Side-chain replacements in a minibinder against a Coriobacteriia phosphatase

The target is a phosphatase from Coriobacteriia, possibly one domain of a larger protein. The site combines its C-terminal end with neighboring loops and a short helical stretch.

Target sequence: MTKLIDYLAEPETAVVFDIDGVLCVYEFGDLSHSACPDDDWESYVVNQRPYDSALPVPVLQRFIQEKGPDRVFACSVAEDYEASGKLAFVTRHYGIPADHVRLVSSKPEKRAFLEELRDGLGLPEQRVALVEDTVKTLDALSDGSAFTTVHVTSFFA

Starting binder, 63 residues: MDEVKGRIEYDEETGLYYLVIEIGDDRYEIYFDPEKKTYYMKYDGKKGRISKEWALRLILAYQ

Structure prediction before any mutation:
């Protein structure tokens, strides 16, 4: 495990995980996000409930279990109809408290959440980390801030 | 945290290379399905789709 993962594991470091593509593997078990056209996505989520069968990631489960819930958060772009499924998924599989989960309308709003954590916990920006699966999102956050940016694949290498 | 070990292996049955990552007792296999044109991660007898960026970053890290 790298020095980066050790840093994230330190008790004072706050770690914010994305859900889709990070805490939640895409194919949703036997269901497929890619099998549903975008214009049917709401009906699919409401009726088929893909987050009920979604897969957690074991290395992340162990990391979060060892770190404990106090400084672990999730932040996801989500529509209103996705909210209950995503919340249930992360609380069930990772033990992330419901009040540690922030659902936002767009990726730039994730920066505002990290800023809230920085201020609320009294941390320097480097002690607030975002774990994502999209380099573009991480690069946008790094521009103009000192927040720690982590691609999820760092947990595998 | 457990040590992370990775290696690229060849599957003679499919004729494709795939990535094996071992973390403690967990074994992850990252592979491409040419019929679905999709990358998967397999663990604990189950598989889940991962993005191309996910797969390629891991593959490049261990080649």
């Amino acid at each position: 495990m790298t020095k980066l993962i050790d840093y994230l594991a330190e008790p004072e470091t706050a770690v914010v995980f994305d859900i889709d593509g990070v805490l939640c593997v895409y194919e949703f078990g036997d269901l497929s996000h890619s099998a549903c056209p975008d214009d049917d996505w709401e009906s699919y989520v409401v009726n088929q409930r893909p987050y009920d069968s979604a897969l957690p990631v074991p290395v992340l489960q162990r990391f979060i279990q060892e770190k404990g819930p106090d400084r672990v958060f999730a932040c996801s772009v989500a529509e209103d109809y996705e909210a209950s499924g995503k919340l249930a998924f992360v609380t069930r599989h990772y033990g992330i408290p419901a009040d540690h989960v922030r659902l936002v309308s767009s990726k730039p709003e994730k920066r505002a959440f990290l800023e809230e954590l920085r201020d609320g916990l009294g941390l320097p920006e480097q002690r607030v980390a975002l774990v994502e699966d999209t380099v573009k999102t991480l690069d946008a956050l790094s521009d103009g801030s000192a927040f720690t940016t982590v691609h999820v694949t760092s947990f595998f290498a | 945290m457990d040590e992370v070990k990775g290696r690229i292996e060849y599957d003679e049955e499919t004729g494709l290379y795939y990535l094996v990552i071992e973390i403690g007792d967990d074994r992850y296999e990252i592979y491409f399905d040419p019929e679905k044109k999709t990358y998967y991660m397999k663990y604990d007898g189950k598989k889940g789709r991962i993005s191309k960026e996910w797969a390629l970053r891991l593959i490049l890290a261990y080649q």

All structures and binding outcomes here are predictions from modeling, not measurements.

The starting binder has five strands and a helix. Its helix lies against target H151 to A157, while its strands meet target Y26, E27, L55 to V59 and F156. Replacements are always in the binder, and each step is compared with the template, the best design so far.

1. Against the target, the S51W/E53M form is predicted to perform worse than the template. W51 reaches target S34, but M53 loses the contact and backbone hydrogen bond that E53 makes with target V135. The new aromatic contact may not make up for that polar anchor.

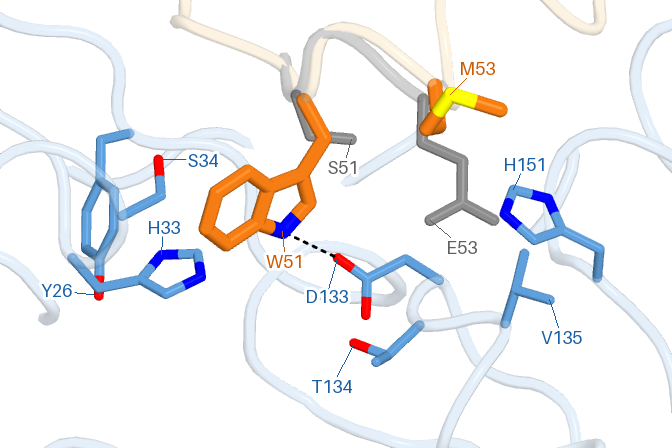
S51W/E53M near target S34, D133 and V135, with old side chains gray, new ones orange and target residues blue. Only one of the repeated predictions is pictured each time, with dashes for its possible hydrogen bonds; some don't hold up in repeat predictions, and the text doesn't count them.

2. In the I21M/Y40K/R49L variant, the binder's modeled hold is much weaker. M21 meets target F156 more fully, but K40 only grazes target E27, where Y40 rested. L49 touches target S32 in place of R49's backbone pairing with target Y26 and hydrogen bond to S34. Binder R57 also loses its bond to target H151, so the cost is probably spread across the interface.

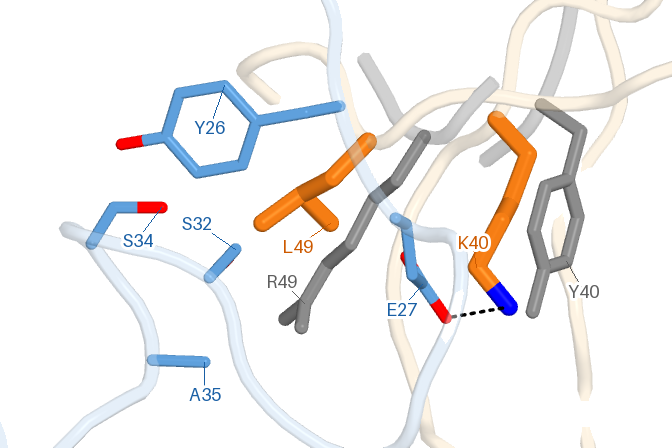
R49L and Y40K beside target Y26, E27, S32 and S34.

3. For R57K/Y62F, the model expects binding to fall. K57 still lies against target H151 and T153 but no longer hydrogen-bonds to them. F62, lacking a hydroxyl, loses the bond to the target F156 backbone. Preserving contact alone seems insufficient here.

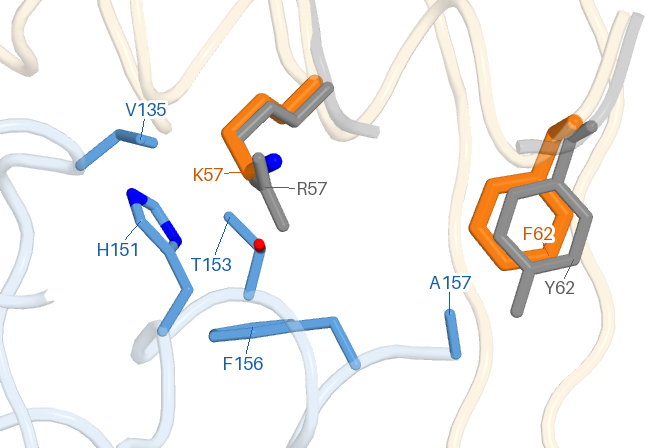
R57K/Y62F with target H151, T153, F156 and A157.

4. Next is I23V/Y43H/W54M, which is predicted to hurt binding severely and yields no reliable complex. In the template, I23 touches target V59 and F156, Y43 covers target L55 and P58, and W54 spans target D133, V152, T153 and F156. Every replacement is smaller, so the nonpolar center may be underfilled.

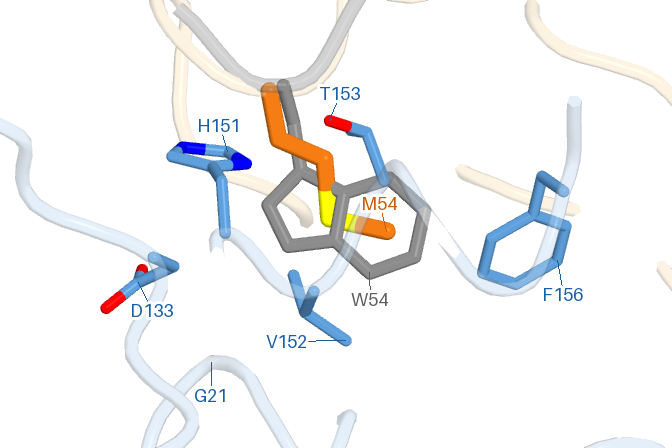
W54M among target G21, D133, V152, T153 and F156.

5. Predicted binding after R49K/I50A is much weaker, and the model cannot place the binder with confidence. K49 keeps the charge of R49, which lies along target Y26 and E27. I50 has no stable target contact, so shortening it could act through the binder's own fold.

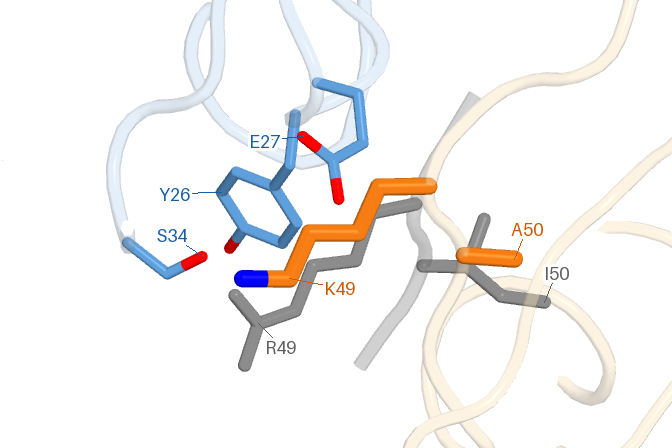
R49K/I50A laid onto the template's pose, near target Y26, E27 and S34.

6. The Y28L/R49S variant's computed affinity appears lower than the template's. S49 keeps the backbone pairing with target Y26. L28 retains target P58 but loses F156 and the hydrogen bond to the V59 backbone. Binder I23 and M41 also leave target F156, suggesting a loosened hydrophobic cluster that new contacts from binder M1 do not offset.

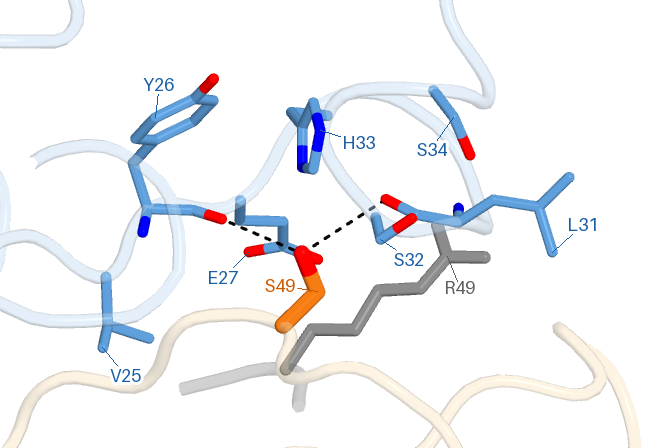
R49S beside target Y26, E27, S32 and S34.

7. The G48A/W54Y/A61L form is predicted to outperform the template. A48 adds a methyl group against target V25, and L61 reaches target F156 and A157, where alanine made little contact. Y54 gives up target G21 and D133 but keeps V152, T153 and F156. Fuller nonpolar contact plausibly explains the gain, though no single replacement is isolated. All three are carried forward.

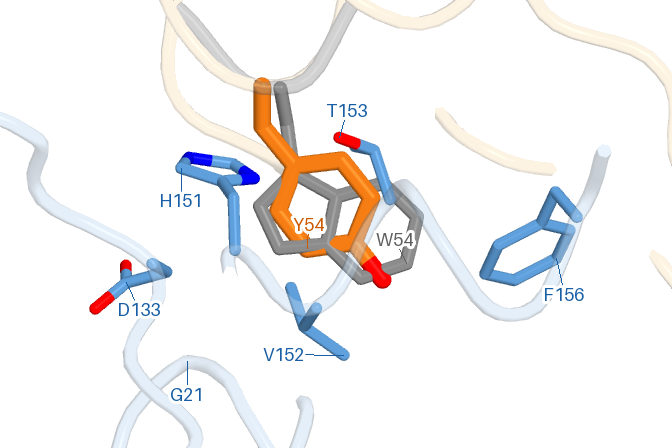
W54Y among target G21, D133, V152, T153 and F156.

8. With M1F/K47L/E53K, the modeled hold is far weaker, and no dependable complex emerges. Binder M1 and K47 make only marginal contact in the template, whereas E53 bonds to the target V135 backbone. Lysine cannot accept a hydrogen bond as glutamate does, making it a plausible cause.

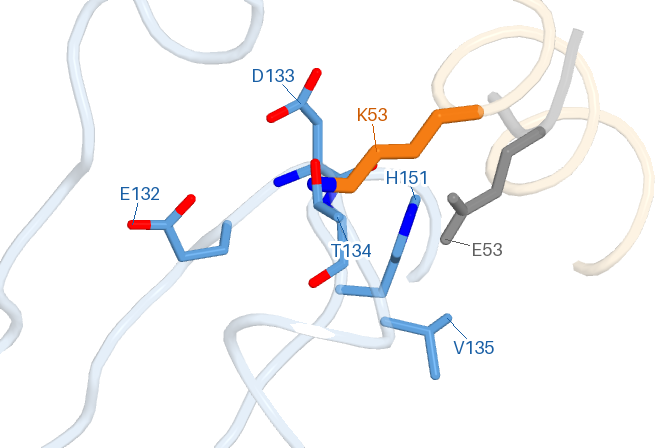
E53K laid onto the template's pose, near target D133, V135 and H151.

9. For M41R/L61A, binding is expected to fall sharply, with the binder's placement left uncertain. Both original side chains touch target F156. Since the starting binder accommodates A61, the likelier problem is the charge of R41 in a hydrophobic cluster.

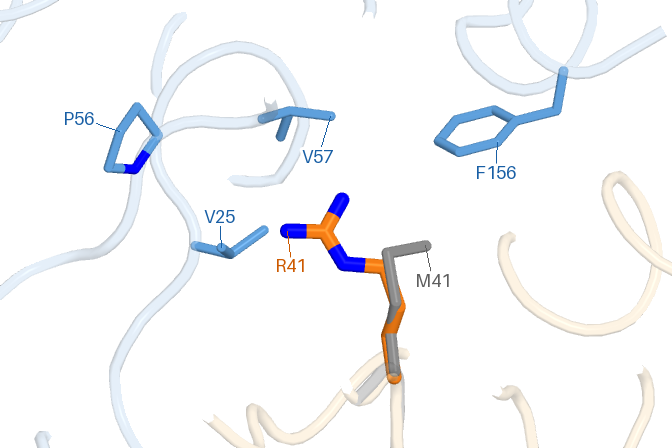
M41R laid onto the template's pose, near target V25, P56, V57 and F156.

10. Consider R57L/Y62F, which is predicted to hurt binding. L57 keeps target H151 and T153 but loses V135. F62 again forfeits the hydrogen bond to the target F156 backbone, a loss shared with step 3 that may underlie both results.

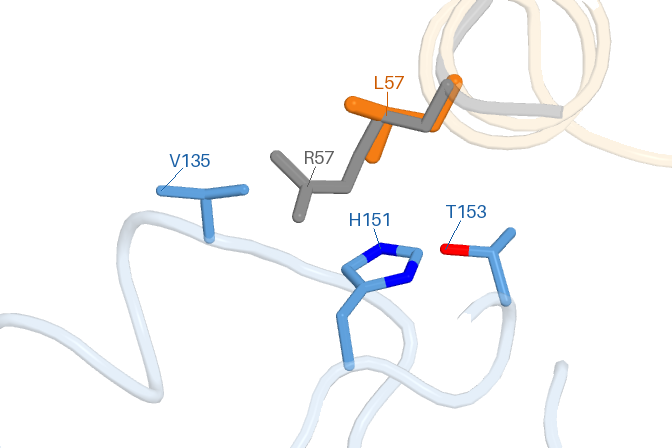
R57L beside target V135, H151 and T153.

11. Modeled binding after D26N/Y62H is stronger. N26 trades a salt bridge with target R62 for contact with P58, while H62 preserves the bond to the target F156 backbone. Binder V4 gains target F156 and binder L61 gains T153, so closer seating may outweigh the lost charge pair. Both replacements enter the template.

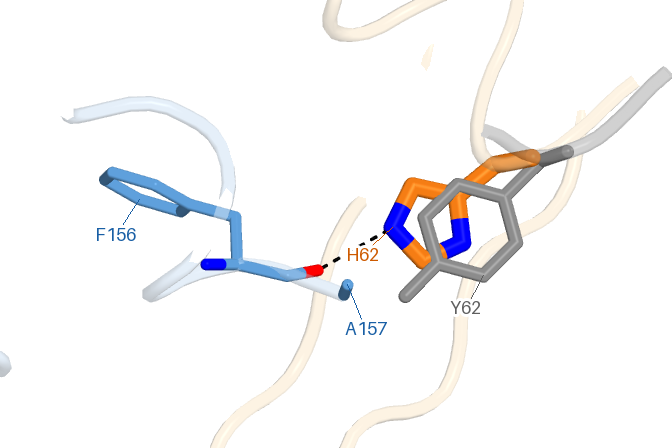
Y62H beside target F156 and A157.

12. The A48R/R49E variant's predicted affinity is far lower, and its position on the target is unresolved. Arginine may crowd target V25, which A48 touches. In this template R49 pairs with the backbone of target E27, whose negative side chain could repel a glutamate.

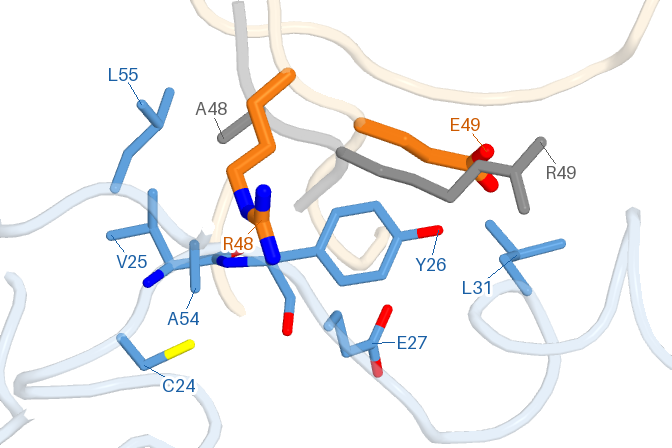
A48R/R49E laid onto the template's pose, near target V25, Y26, E27 and L55.

13. Against the target, T38N/L61Y/H62D is predicted to perform much worse. Position 38 has no lasting contact before or after, and Y61 touches target T153 and A157 as leucine does. D62 loses the bond to target F156. An aspartate side chain cannot normally donate to a backbone carbonyl, and the nearby target C-terminus may repel it.

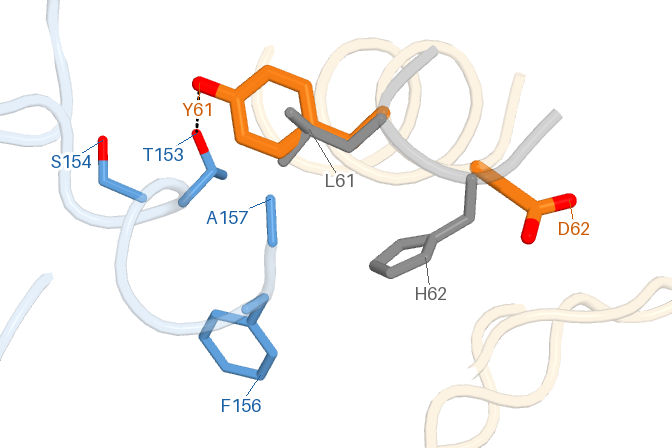
L61Y/H62D beside target T153, F156 and A157.

14. In the K46F/A48D variant, the computed hold is much weaker, with no trustworthy arrangement of the two chains. K46 lies against target L55 in the template, and a rigid ring may fit poorly there. D48 would press a charge against nonpolar target V25.

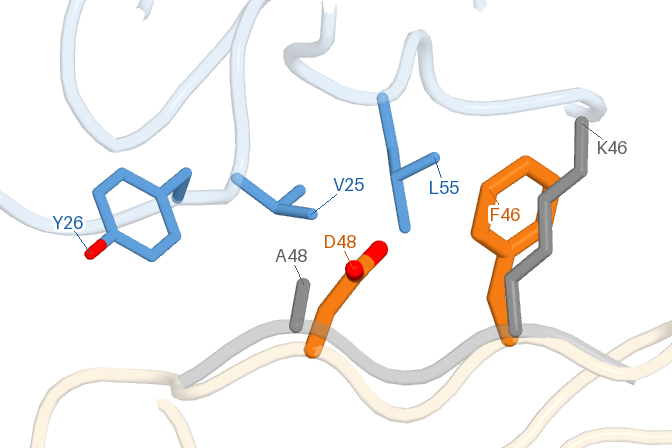
K46F/A48D laid onto the template's pose, near target V25, Y26 and L55.

15. For I21E/Y28F/A48K, the model expects a steep fall in binding and settles on no convincing complex. E21 would bring charge to target F156, and K48 charge and bulk to target V25. F28 lacks the hydroxyl that presumably bonds to the target V59 backbone. Any of these could be responsible.

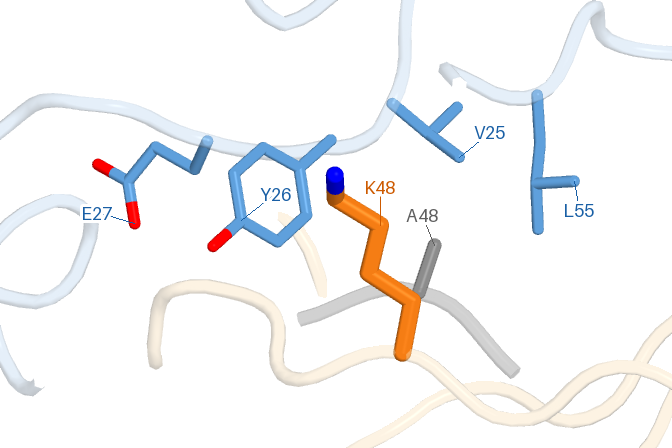
A48K laid onto the template's pose, near target V25, Y26 and L55.

16. Turning to D44R/A48G/R57M, predicted binding is about unchanged. R44 gains contact with target P58, G48 only brushes target V25, and M57 covers target H151 and T153 as arginine does. Small gains and losses may cancel. The template is retained.

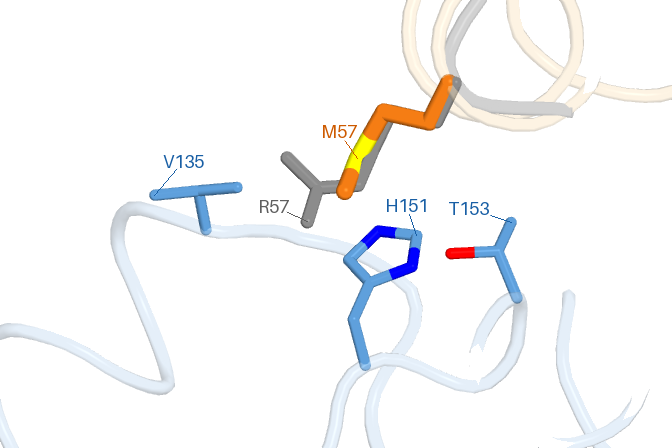
R57M beside target V135, H151 and T153.

17. Binding after N26E/L58D is predicted to be much weaker. E26 restores the salt bridge to target R62 and keeps P58, but D58 loses target F156, retaining only T153. Because earlier templates tolerate an acid at position 26, burying aspartate in place of leucine is the more probable cause.

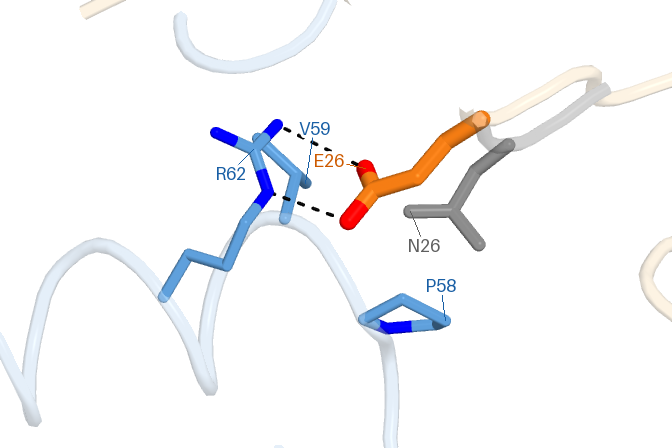
N26E beside target P58, V59 and R62.

18. The T38I/R49K variant's modeled affinity appears higher. I38 supplies a nonpolar contact with target F28 that threonine lacks. K49 loses the bond to target S34 and shifts the backbone pairing from target E27 to Y26, while binder E53 gains a bond to target H151. Lysine is thus acceptable here, hinting that I50A is the liability in step 5, although the templates differ. Both replacements are kept.

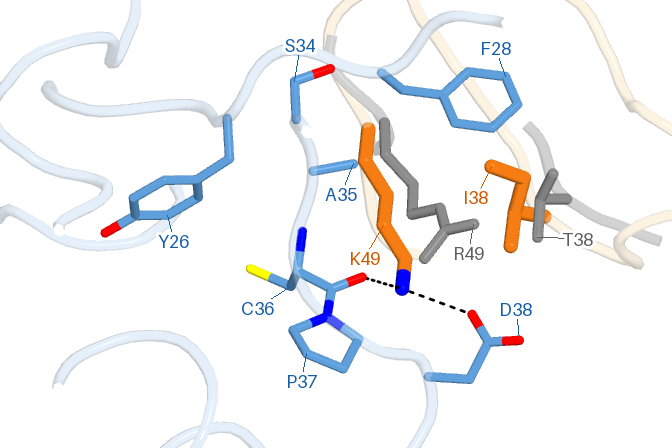
T38I/R49K near target Y26, F28 and S34.

19. The Y28W/Y43M/E53R form is predicted to perform far worse, and its binding mode is undetermined. The template's tyrosines flank target P58 and bond to the V59 and P56 backbones, while E53 bonds to target V135 and H151. Altering all these anchors together probably unseats the binder.

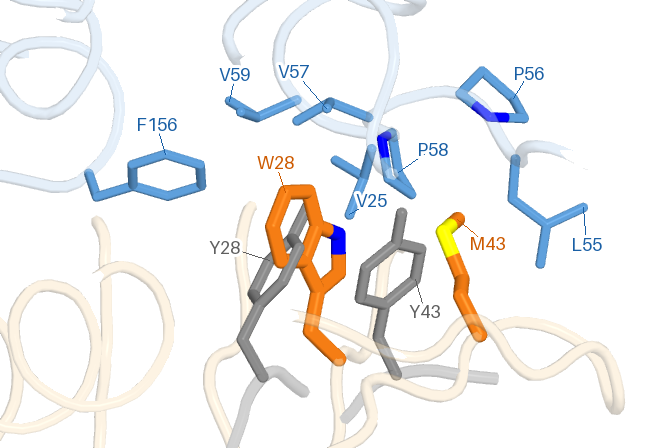
Y28W/Y43M among target L55, P56, P58, V59 and F156.

The best design is that of step 18, carrying D26N/T38I/G48A/R49K/W54Y/A61L/Y62H. It has a confidently modeled interface and is predicted to bind far better than the start.

Final binder: MDEVKGRIEYDEETGLYYLVIEIGDNRYEIYFDPEKKIYYMKYDGKKAKISKEYALRLILLHQ

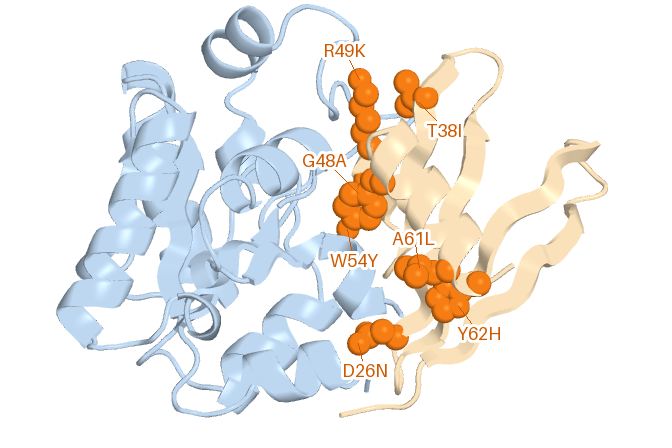
The final complex, with the target pale blue, the binder pale orange and side chains that differ from the start as orange spheres.

The predictions favor a hydrophobic enclosure for target F156, formed by binder V4, I21, I23, Y28, M41, Y54 and L58, with L61 covering target T153 and A157. Around it, they favor tyrosines at binder 28 and 43 flanking target P58, glutamate at 53 toward target V135, and a side chain at 62, such as histidine, that can donate a hydrogen bond to the target F156 backbone. Along target V25 to F28, they favor a small residue at binder 48, backbone pairing by lysine or arginine at 49, and a nonpolar side chain at 38. Arginine at binder 57 appears replaceable in some settings, and the salt bridge from 26 dispensable.

The modeled results argue against charge at binder 21, 41, 48 and 58, acids at 49 and 62, phenylalanine at 62, and trimming I50. Since every step combines replacements, these single-position preferences remain inferences.